# Tuning a nanobody against a MOSC domain-containing protein

The target, a MOSC domain-containing protein from Rodentolepis nana: MELSEEIPITIQYKFVTGNYIANILNLDVPLCQLPSRGTLSDGQYFAATTPGQVGFRLFETKGDYIASVINHHFSRNSVTHDPYMQICLAIFKGVPVGSLKSFPRLALIGAQPEEIIHAVDTKLPHLKFVNKGHLGSLICRRHEPYENFEDSYWTLARKLYVDP

The starting nanobody: QVQLVESGGGLVQAGGSLTLSCVASGRTSRLITMGWFRQAPGKEREFVAAILLIIGLTNYADSVKGRFTISRDDAKNTVYLQMNSLKPEETAVYYCAALEFFPKYWGAEFVDYWGQGTQVTVSS

This is the structural model for those sequences.
């Protein structure tokens, strides 16, 4: 079964409040001024789930955080609104790990290619890396999304970006 | 391997226009993206514009959108930067850049090949 925008059960986290995050960070500011994501002093990673930073996910490992970021970018809703993802999946037959490393939410924590690959392989069973000799590119396992993109996303992208 | 040669730099009055060219030679079949960075004195190289060679998709820095246009001539292995409505703060050395991949976010650290640069000076 292909995972969507929801967090897969393989990603381990707990819900915490913005007050909890504020206390751990030793910040005395309104909740909406809290960082929306980052690292706690004990090495745990967190990300806001709501506007105004009222609620957060607190991830058990770095890999859980990495996997959650990648799962979001590969969700149907995200790909539908991201021409870069559409072009990579439709034209280049995958998203290179070097590109994933540069995504702001992964760059923020210094995610390395090996950590990204490990997180995907252990936590995102609907995705896989291909082209092992070229740093690897990330695709969906079961239903190549660019086939469907040619029917909906790829046609639009070709209208907007085809060279005369 | 790959050589990039810029031309078209020079002195221009504020509000004026200038066209830069970059000719790629050597093993150009591996190139995926070409574009332009610039470096003002005392500053880091900053992204200006890029074009994805296979489909002609263009990207621009916010500061130049609507005024600069990047284009290509595949027959000549040449990429052009048309710069209109130039401002004095755009005085810089402009570098042609080429990449063997398509980046999501543009940084100088991702560039595989650089040109030698061409000076653009915009006088007030």
């Amino acid at each position: 079964m292909e995972l969507s925008e929801e967090i897969p059960i393989t990603i381990q986290y707990k819900f915490v409040t913005g007050n909890y995050i504020a206390n751990i960070l030793n910040l005395d500011v309104p909740l909406c001024q809290l960082p929306s994501r980052g690292t706690l002093s004990d090495g745990q990673y967190f990300a806001a789930t709501t506007p105004g930073q009222v609620g957060f996910r607190l991830f058990e490992t770095k890999g859980d955080y990495i996997a959650s970021v990648i799962n979001h970018h590969f969700s149907r809703n995200s790909v539908t609104h991201d021409p870069y993802m559409q072009i990579c999946l439709a034209i280049f037959k995958g998203v290179p790990v070097g590109s994933l490393k540069s995504f702001p939410r992964l760059a923020l924590i210094g995610a390395q290619p090996e950590e990204i690959i490990h997180a995907v392989d252990t936590k995102l069973p609907h995705l896989k890396f291909v082209n092992k000799g070229h740093l690897g590119s990330l695709i969906c396992r079961r239903h190549e999304p660019y086939e469907n993109f040619e029917d909906s996303y790829w046609t639009l992208a070709r209208k907007l970006y085809v060279d005369p | 391997q790959v050589q990039l040669v810029e031309s078209g730099g020079g002195l221009v009055q504020a509000g004026g226009s200038l066209t830069l060219s970059c000719v790629a030679s050597g093993r150009t079949s591996r190139l995926i993206t070409m574009g332009w960075f610039r470096q003002a004195p005392g500053k880091e190289r900053e992204f200006v514009a890029a074009i994805l060679l296979i489909i002609g998709l263009t990207n621009y820095a916010d500061s130049v959108k609507g005024r600069f246009t990047i284009s290509r001539d595949d027959a000549k292995n040449t990429v052009y930067l048309q710069m209109n409505s130039l401002k004095p703060e755009e005085t810089a050395v402009y570098y042609c850049a080429a990449l063997e991949f398509f980046p999501k976010y543009w940084g100088a650290e991702f560039v595989d090949y650089w040109g030698q640069g061409t000076q653009v000076t915009v006088s007030s």

The site is largely helical, with a hydrophobic patch (target Y84, I87, I91 and F92), Y161 nearby, and polar D82 and S102. The binder meets it mainly through CDR2 and CDR3. Numbering is sequential along each chain, not an antibody scheme. All structures and binding changes are computed, not measured.

## Trial 1: L57G

How should L57G rank against the starting design?

Result: Below it, in predicted binding. Binder L57 rests on target Y161, and with glycine the model cannot place the binder reliably. Losing the side chain probably removes a hydrophobic support and loosens CDR2.

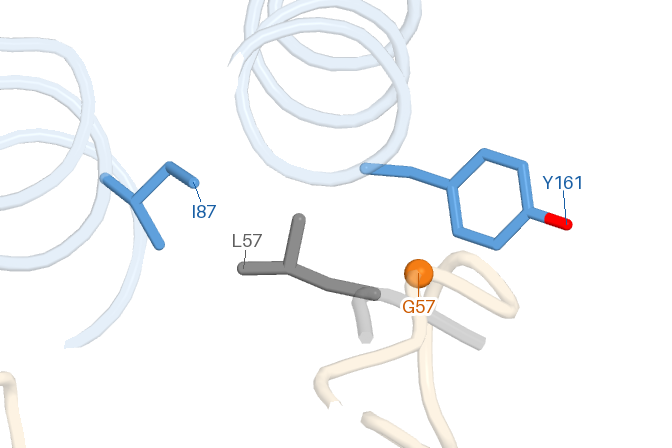
L57G near target I87 and Y161, with the old side chain gray, the new orange and target residues blue. Dashes in these pictures mark polar contacts in a single prediction; the text follows the consensus of the predictions, so the two can differ.

## Trial 2: I54Y

Should I54Y be a priority to make?

Result: No, predicted binding falls. Binder I54 lies against target I91, whereas tyrosine yields no trustworthy complex. Its long, polar-tipped ring may not fit there.

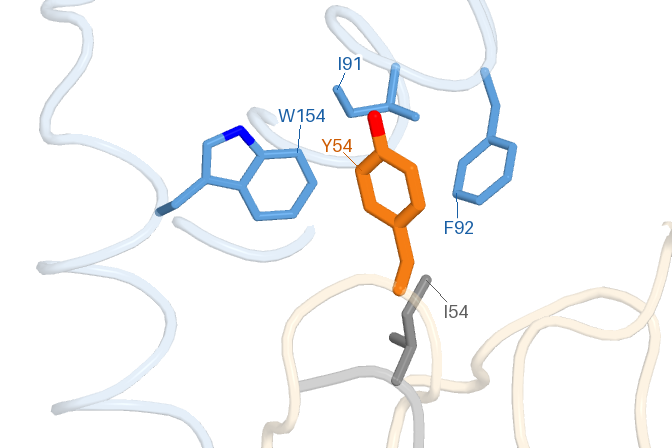
I54Y near target I91, F92 and W154.

## Trial 3: N59F/F102Y

What does N59F/F102Y do to binding?

Result: It enhances predicted binding, and both swaps carry forward. Binder Y102 keeps phenylalanine's contacts with target Y84, I87 and F92, adding C88 and a backbone hydrogen bond to S99. Position 59, in CDR2, makes no consistent contact before or after. This trial alone cannot credit either swap.

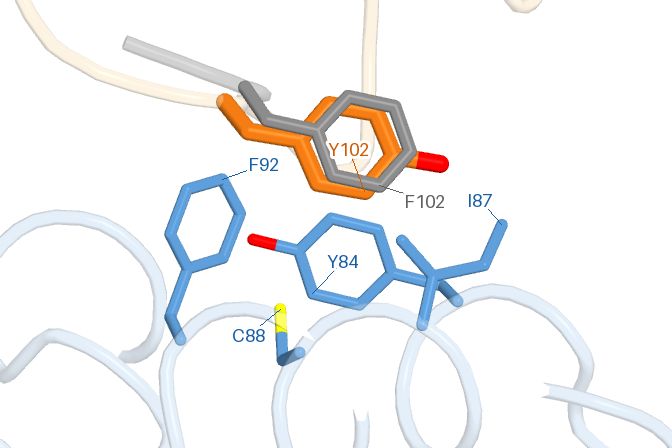
F102Y among target Y84, I87, C88 and F92.

## Trial 4: Y102F

How does Y102F compare with the best design so far?

Result: It probably outperforms it, and is kept. The contacts stay the same and do not explain the gain, though a hydroxyl may be unwelcome in this oily pocket. Only N59F now differs from the start, so it earns credit for the overall predicted improvement.

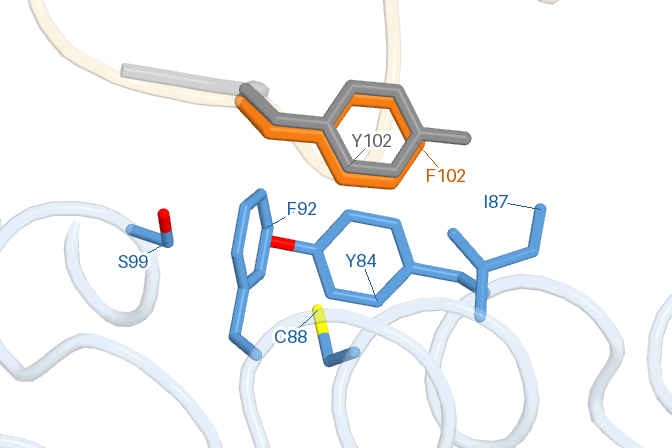
Y102F among target Y84, I87, C88, F92 and S99.

## Trial 5: K104R

Is K104R predicted to be an improvement?

Result: Yes, and it joins N59F in the best design so far. In CDR3, both residues form a salt bridge with target D82, lean on Y84, S102 and F103, and hydrogen-bond to S102 through the backbone. Arginine's flat, charged tip may engage the same partners more effectively.

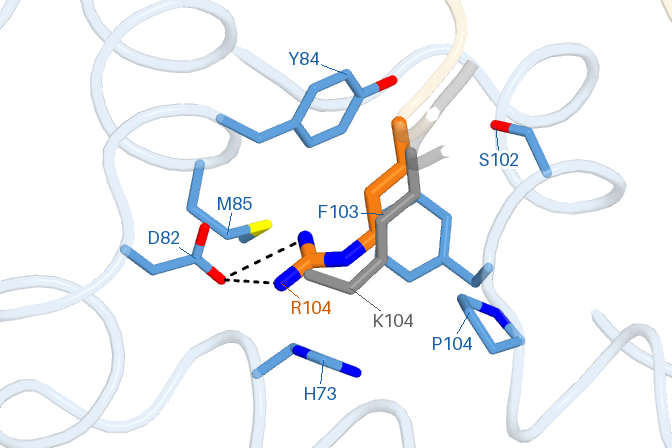
K104R near target D82, Y84, S102 and F103.

## Trial 6: S29T/I32W

Does S29T/I32W enhance binding?

Result: No, predicted binding is diminished. In CDR1, position 29 loses its faint touch on target H134, while W32 keeps target L135 and adds F92 and P96. However, binder L57 leaves target V162 and binder F59 leaves target I87. The large ring may nudge CDR2 aside, but neither swap is isolated.

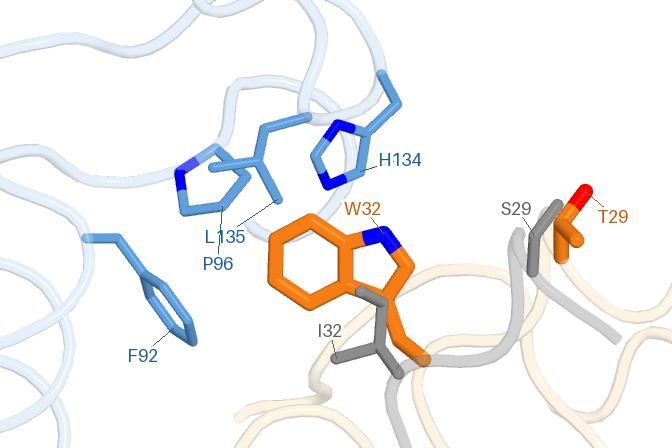
S29T/I32W near target F92, P96, H134 and L135.

## Trial 7: F101Y

Where should F101Y rank against the best design so far?

Result: Below it, as modelled. The binder's ring still meets target S99 and K101 and now reaches G98, but binder Y105 loses target S102. Accommodating the hydroxyl may shift CDR3.

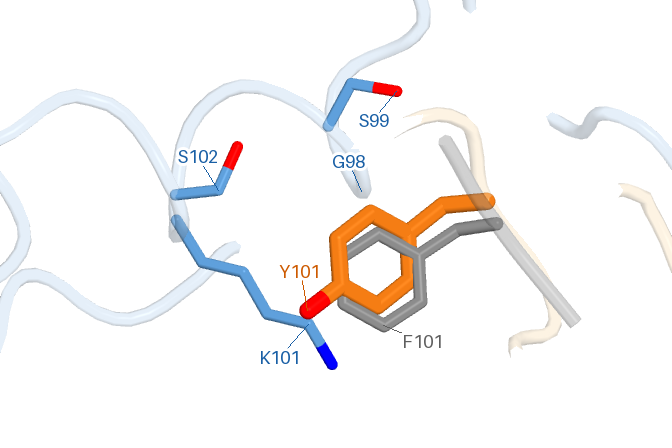
F101Y near target G98, S99, K101 and S102.

## Trial 8: F102V

Should F102V be prioritized?

Result: No, predicted binding falls sharply. Valine preserves the backbone hydrogen bonds but packs only against target F92, giving up Y84, I87 and C88. Binder L57 and F59 also lose contacts. Hydrophobicity alone seems insufficient: the side chain needs to fill the pocket.

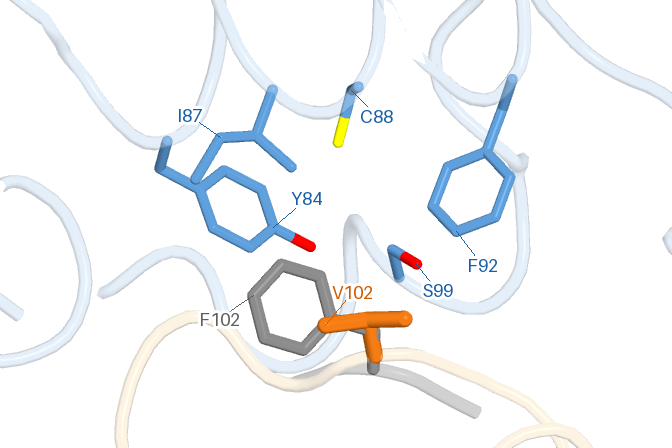
F102V among target Y84, I87, C88, F92 and S99.

## Trial 9: L52E

What effect does L52E have?

Result: It impairs predicted binding. Binder L52 grazes target I87 and F92, and glutamate grazes only F92. Binder L57 and Y105 also lose some packing. An unpaired charge beside a hydrophobic patch is probably costly even with little direct contact.

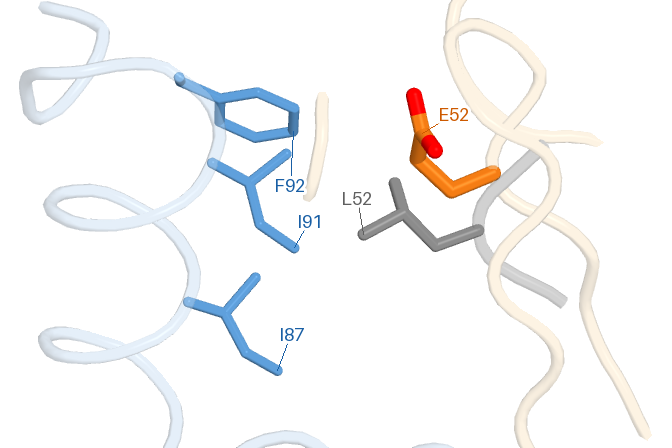
L52E near target I87, I91 and F92.

## Trial 10: F110I

How does F110I fare against the best design so far?

Result: It probably underperforms. Binder F110 rests on target S102, which the shorter isoleucine no longer steadily reaches. Binder L57 and F59 also lose contacts, suggesting that this CDR3 ring helps seat the whole binder.

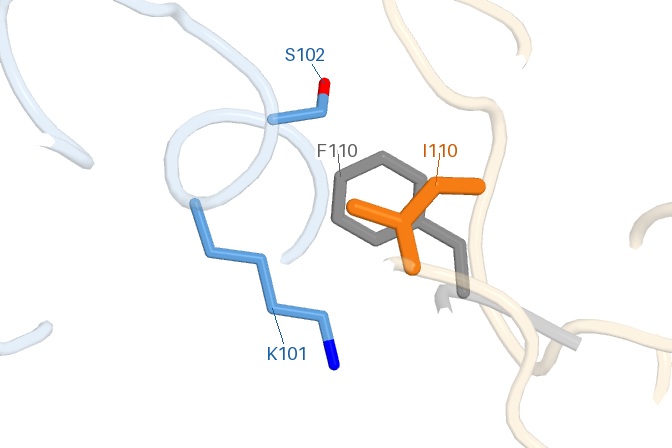
F110I near target K101 and S102.

## Trial 11: Y105R

Is Y105R a predicted improvement?

Result: No, it is roughly equal, and is not kept. Binder Y105 lies against target S102 and P104, which arginine only brushes. This packing appears dispensable.

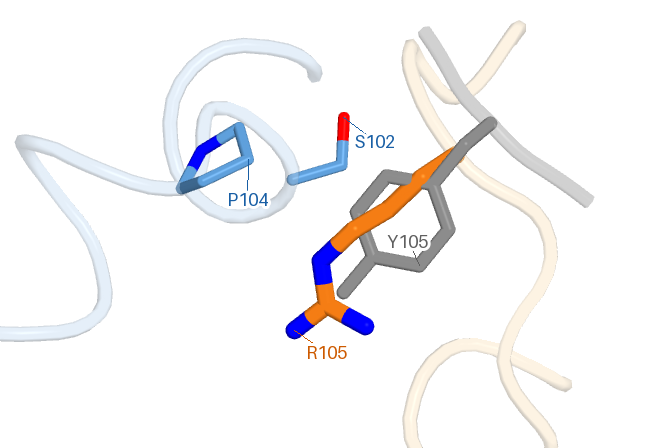
Y105R near target S102 and P104.

## Trial 12: T58I/F102Q

Is binding enhanced by T58I/F102Q?

Result: No, predicted binding is greatly diminished, and no reliable complex emerges. Binder T58 normally hydrogen-bonds to the backbone of target Y161, while binder F102 fills the hydrophobic pocket. Isoleucine lacks threonine's hydroxyl and glutamine brings a polar amide to that pocket, so either could be responsible.

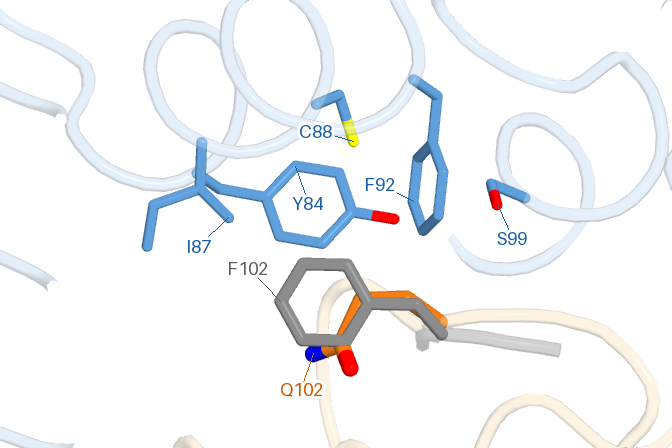
F102Q among target Y84, I87, C88, F92 and S99.

## Trial 13: S29H

How should S29H rank?

Result: Level with the best design so far in predicted binding, so serine stays. Both residues merely skim target H134, suggesting that this CDR1 position contributes little.

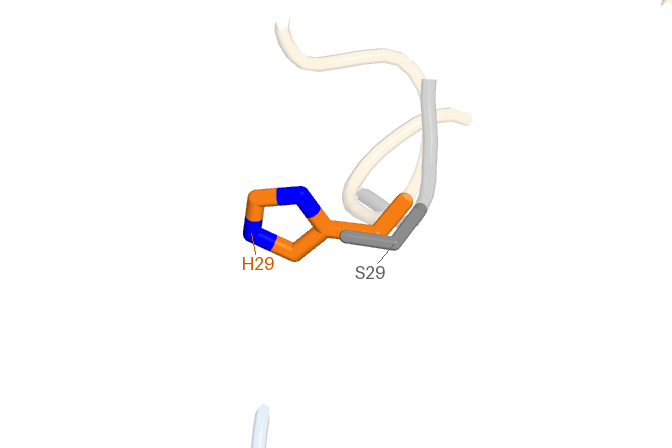
S29H, with no target residue close enough to draw.

## Trial 14: F102Q/R104V

Should F102Q/R104V be a priority?

Result: No, predicted binding drops steeply, and the binder's placement becomes uncertain. The pair removes both the ring beside target Y84 and F92 and the charge that pairs with target D82. Their separate costs are unknown.

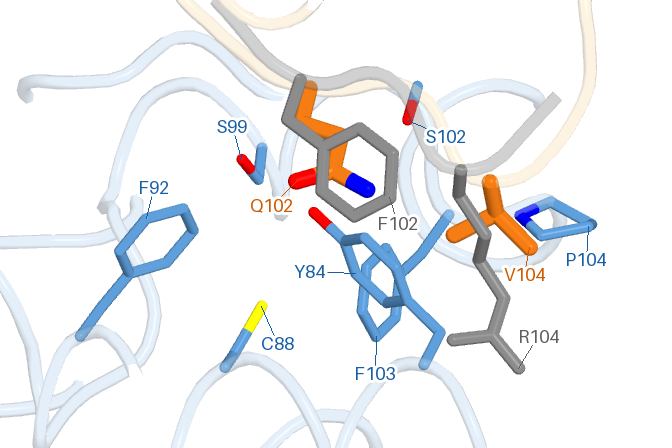
F102Q/R104V near target Y84, F92, S102 and F103.

## Trial 15: L57F/F102M

What does L57F/F102M do to binding?

Result: It severely impairs predicted binding. Binder position 57 trades target I87, Y161 and V162 for W154 and A157. Binder M102 keeps target Y84 and I87 but loses C88, F92 and the hydrogen bond to S99. Both swaps stay hydrophobic, which points to shape, though the blame cannot be divided.

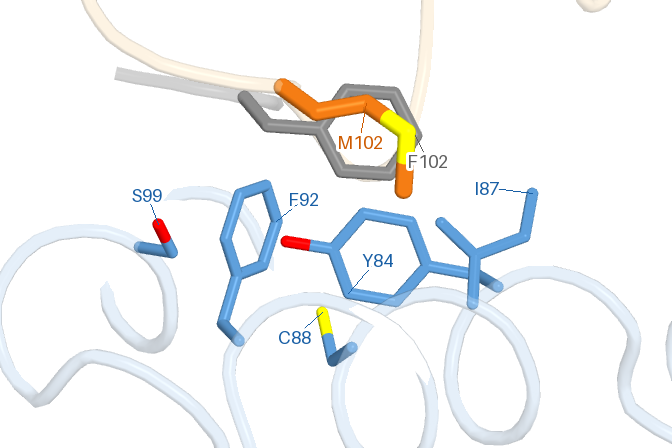
F102M among target Y84, I87, C88, F92 and S99.

## Trial 16: F102Y/R104F

How does F102Y/R104F compare with the best design so far?

Result: It probably underperforms by a wide margin. Binder F104 retains only target Y84, losing the D82 salt bridge, and binder Y102 now just grazes target Y84 and S102. CDR2 loses contacts too. Tyrosine sat in the pocket in trial 3, so losing arginine is the likelier cause, although that swap is not tested alone.

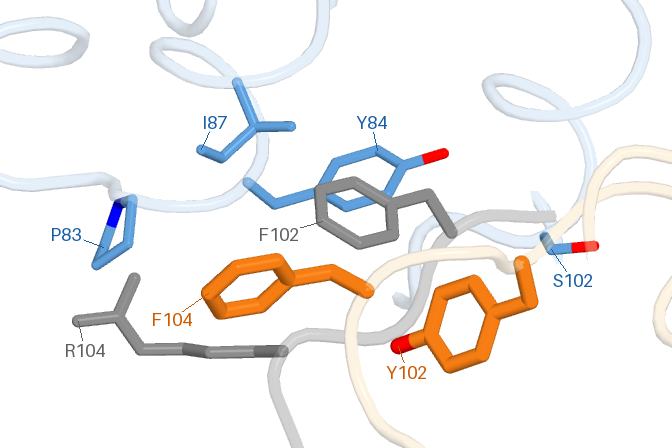
F102Y/R104F near target P83, Y84, I87 and S102, with the old binder laid onto the new pose.

## Trial 17: I55M

Is I55M predicted to improve the binder?

Result: No, it is about equal, and isoleucine stays. In CDR2, methionine keeps target I91 and exchanges W154 for Y161. One hydrophobic contact seems to substitute for another.

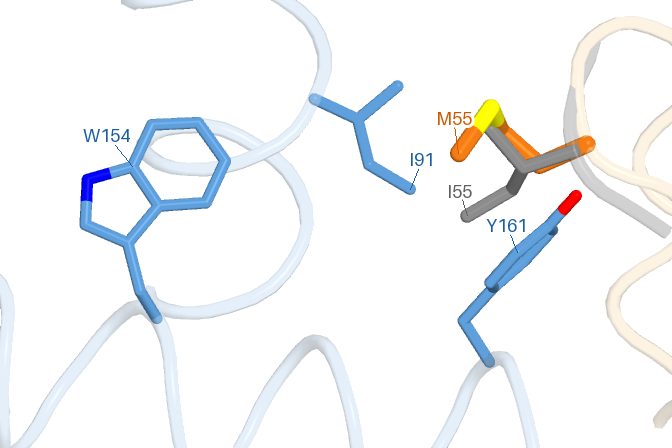
I55M near target I91, W154 and Y161.

## What this target wants

The best design overall carries N59F/K104R and has a confidently modelled interface, with predicted binding far better than the start.

Its sequence: QVQLVESGGGLVQAGGSLTLSCVASGRTSRLITMGWFRQAPGKEREFVAAILLIIGLTFYADSVKGRFTISRDDAKNTVYLQMNSLKPEETAVYYCAALEFFPRYWGAEFVDYWGQGTQVTVSS

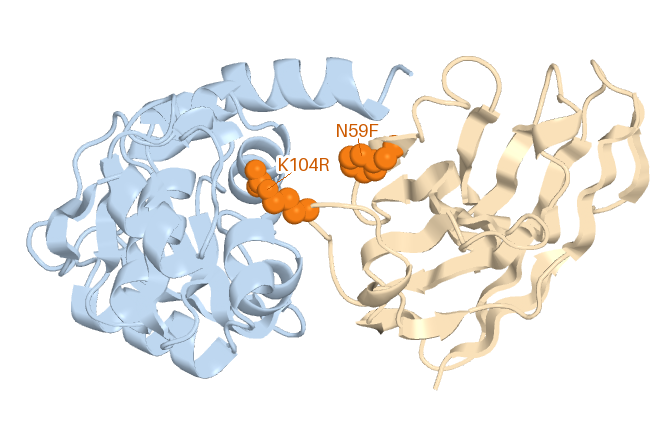
The final complex, with the target pale blue, the binder pale orange and the changed side chains as orange spheres.

In the binder's CDR3, the predictions favor phenylalanine at 102, filling the pocket of target Y84, I87, C88 and F92, and arginine at 104, paired with target D82. Phenylalanines at binder 101 and 110 support them along the target's S99 to S102 stretch.

In CDR2, they favor aliphatic side chains at 52, 54, 55 and 57 around target I87, I91 and Y161, and phenylalanine at 59, which finally rests on target I87 and Y161. Binder T58 adds hydrogen bonds to the backbone of target Y161. Binder positions 29, 55 and 105 each tolerate a substitution.

The predictions argue against shrinking binder 57, 102 or 110, a bulky ring at 54, a negative charge at 52, and hydroxyls on the rings at 101 and 102. Bulk at 32 and losing the charge at 104 also look risky, though both are seen only in paired swaps.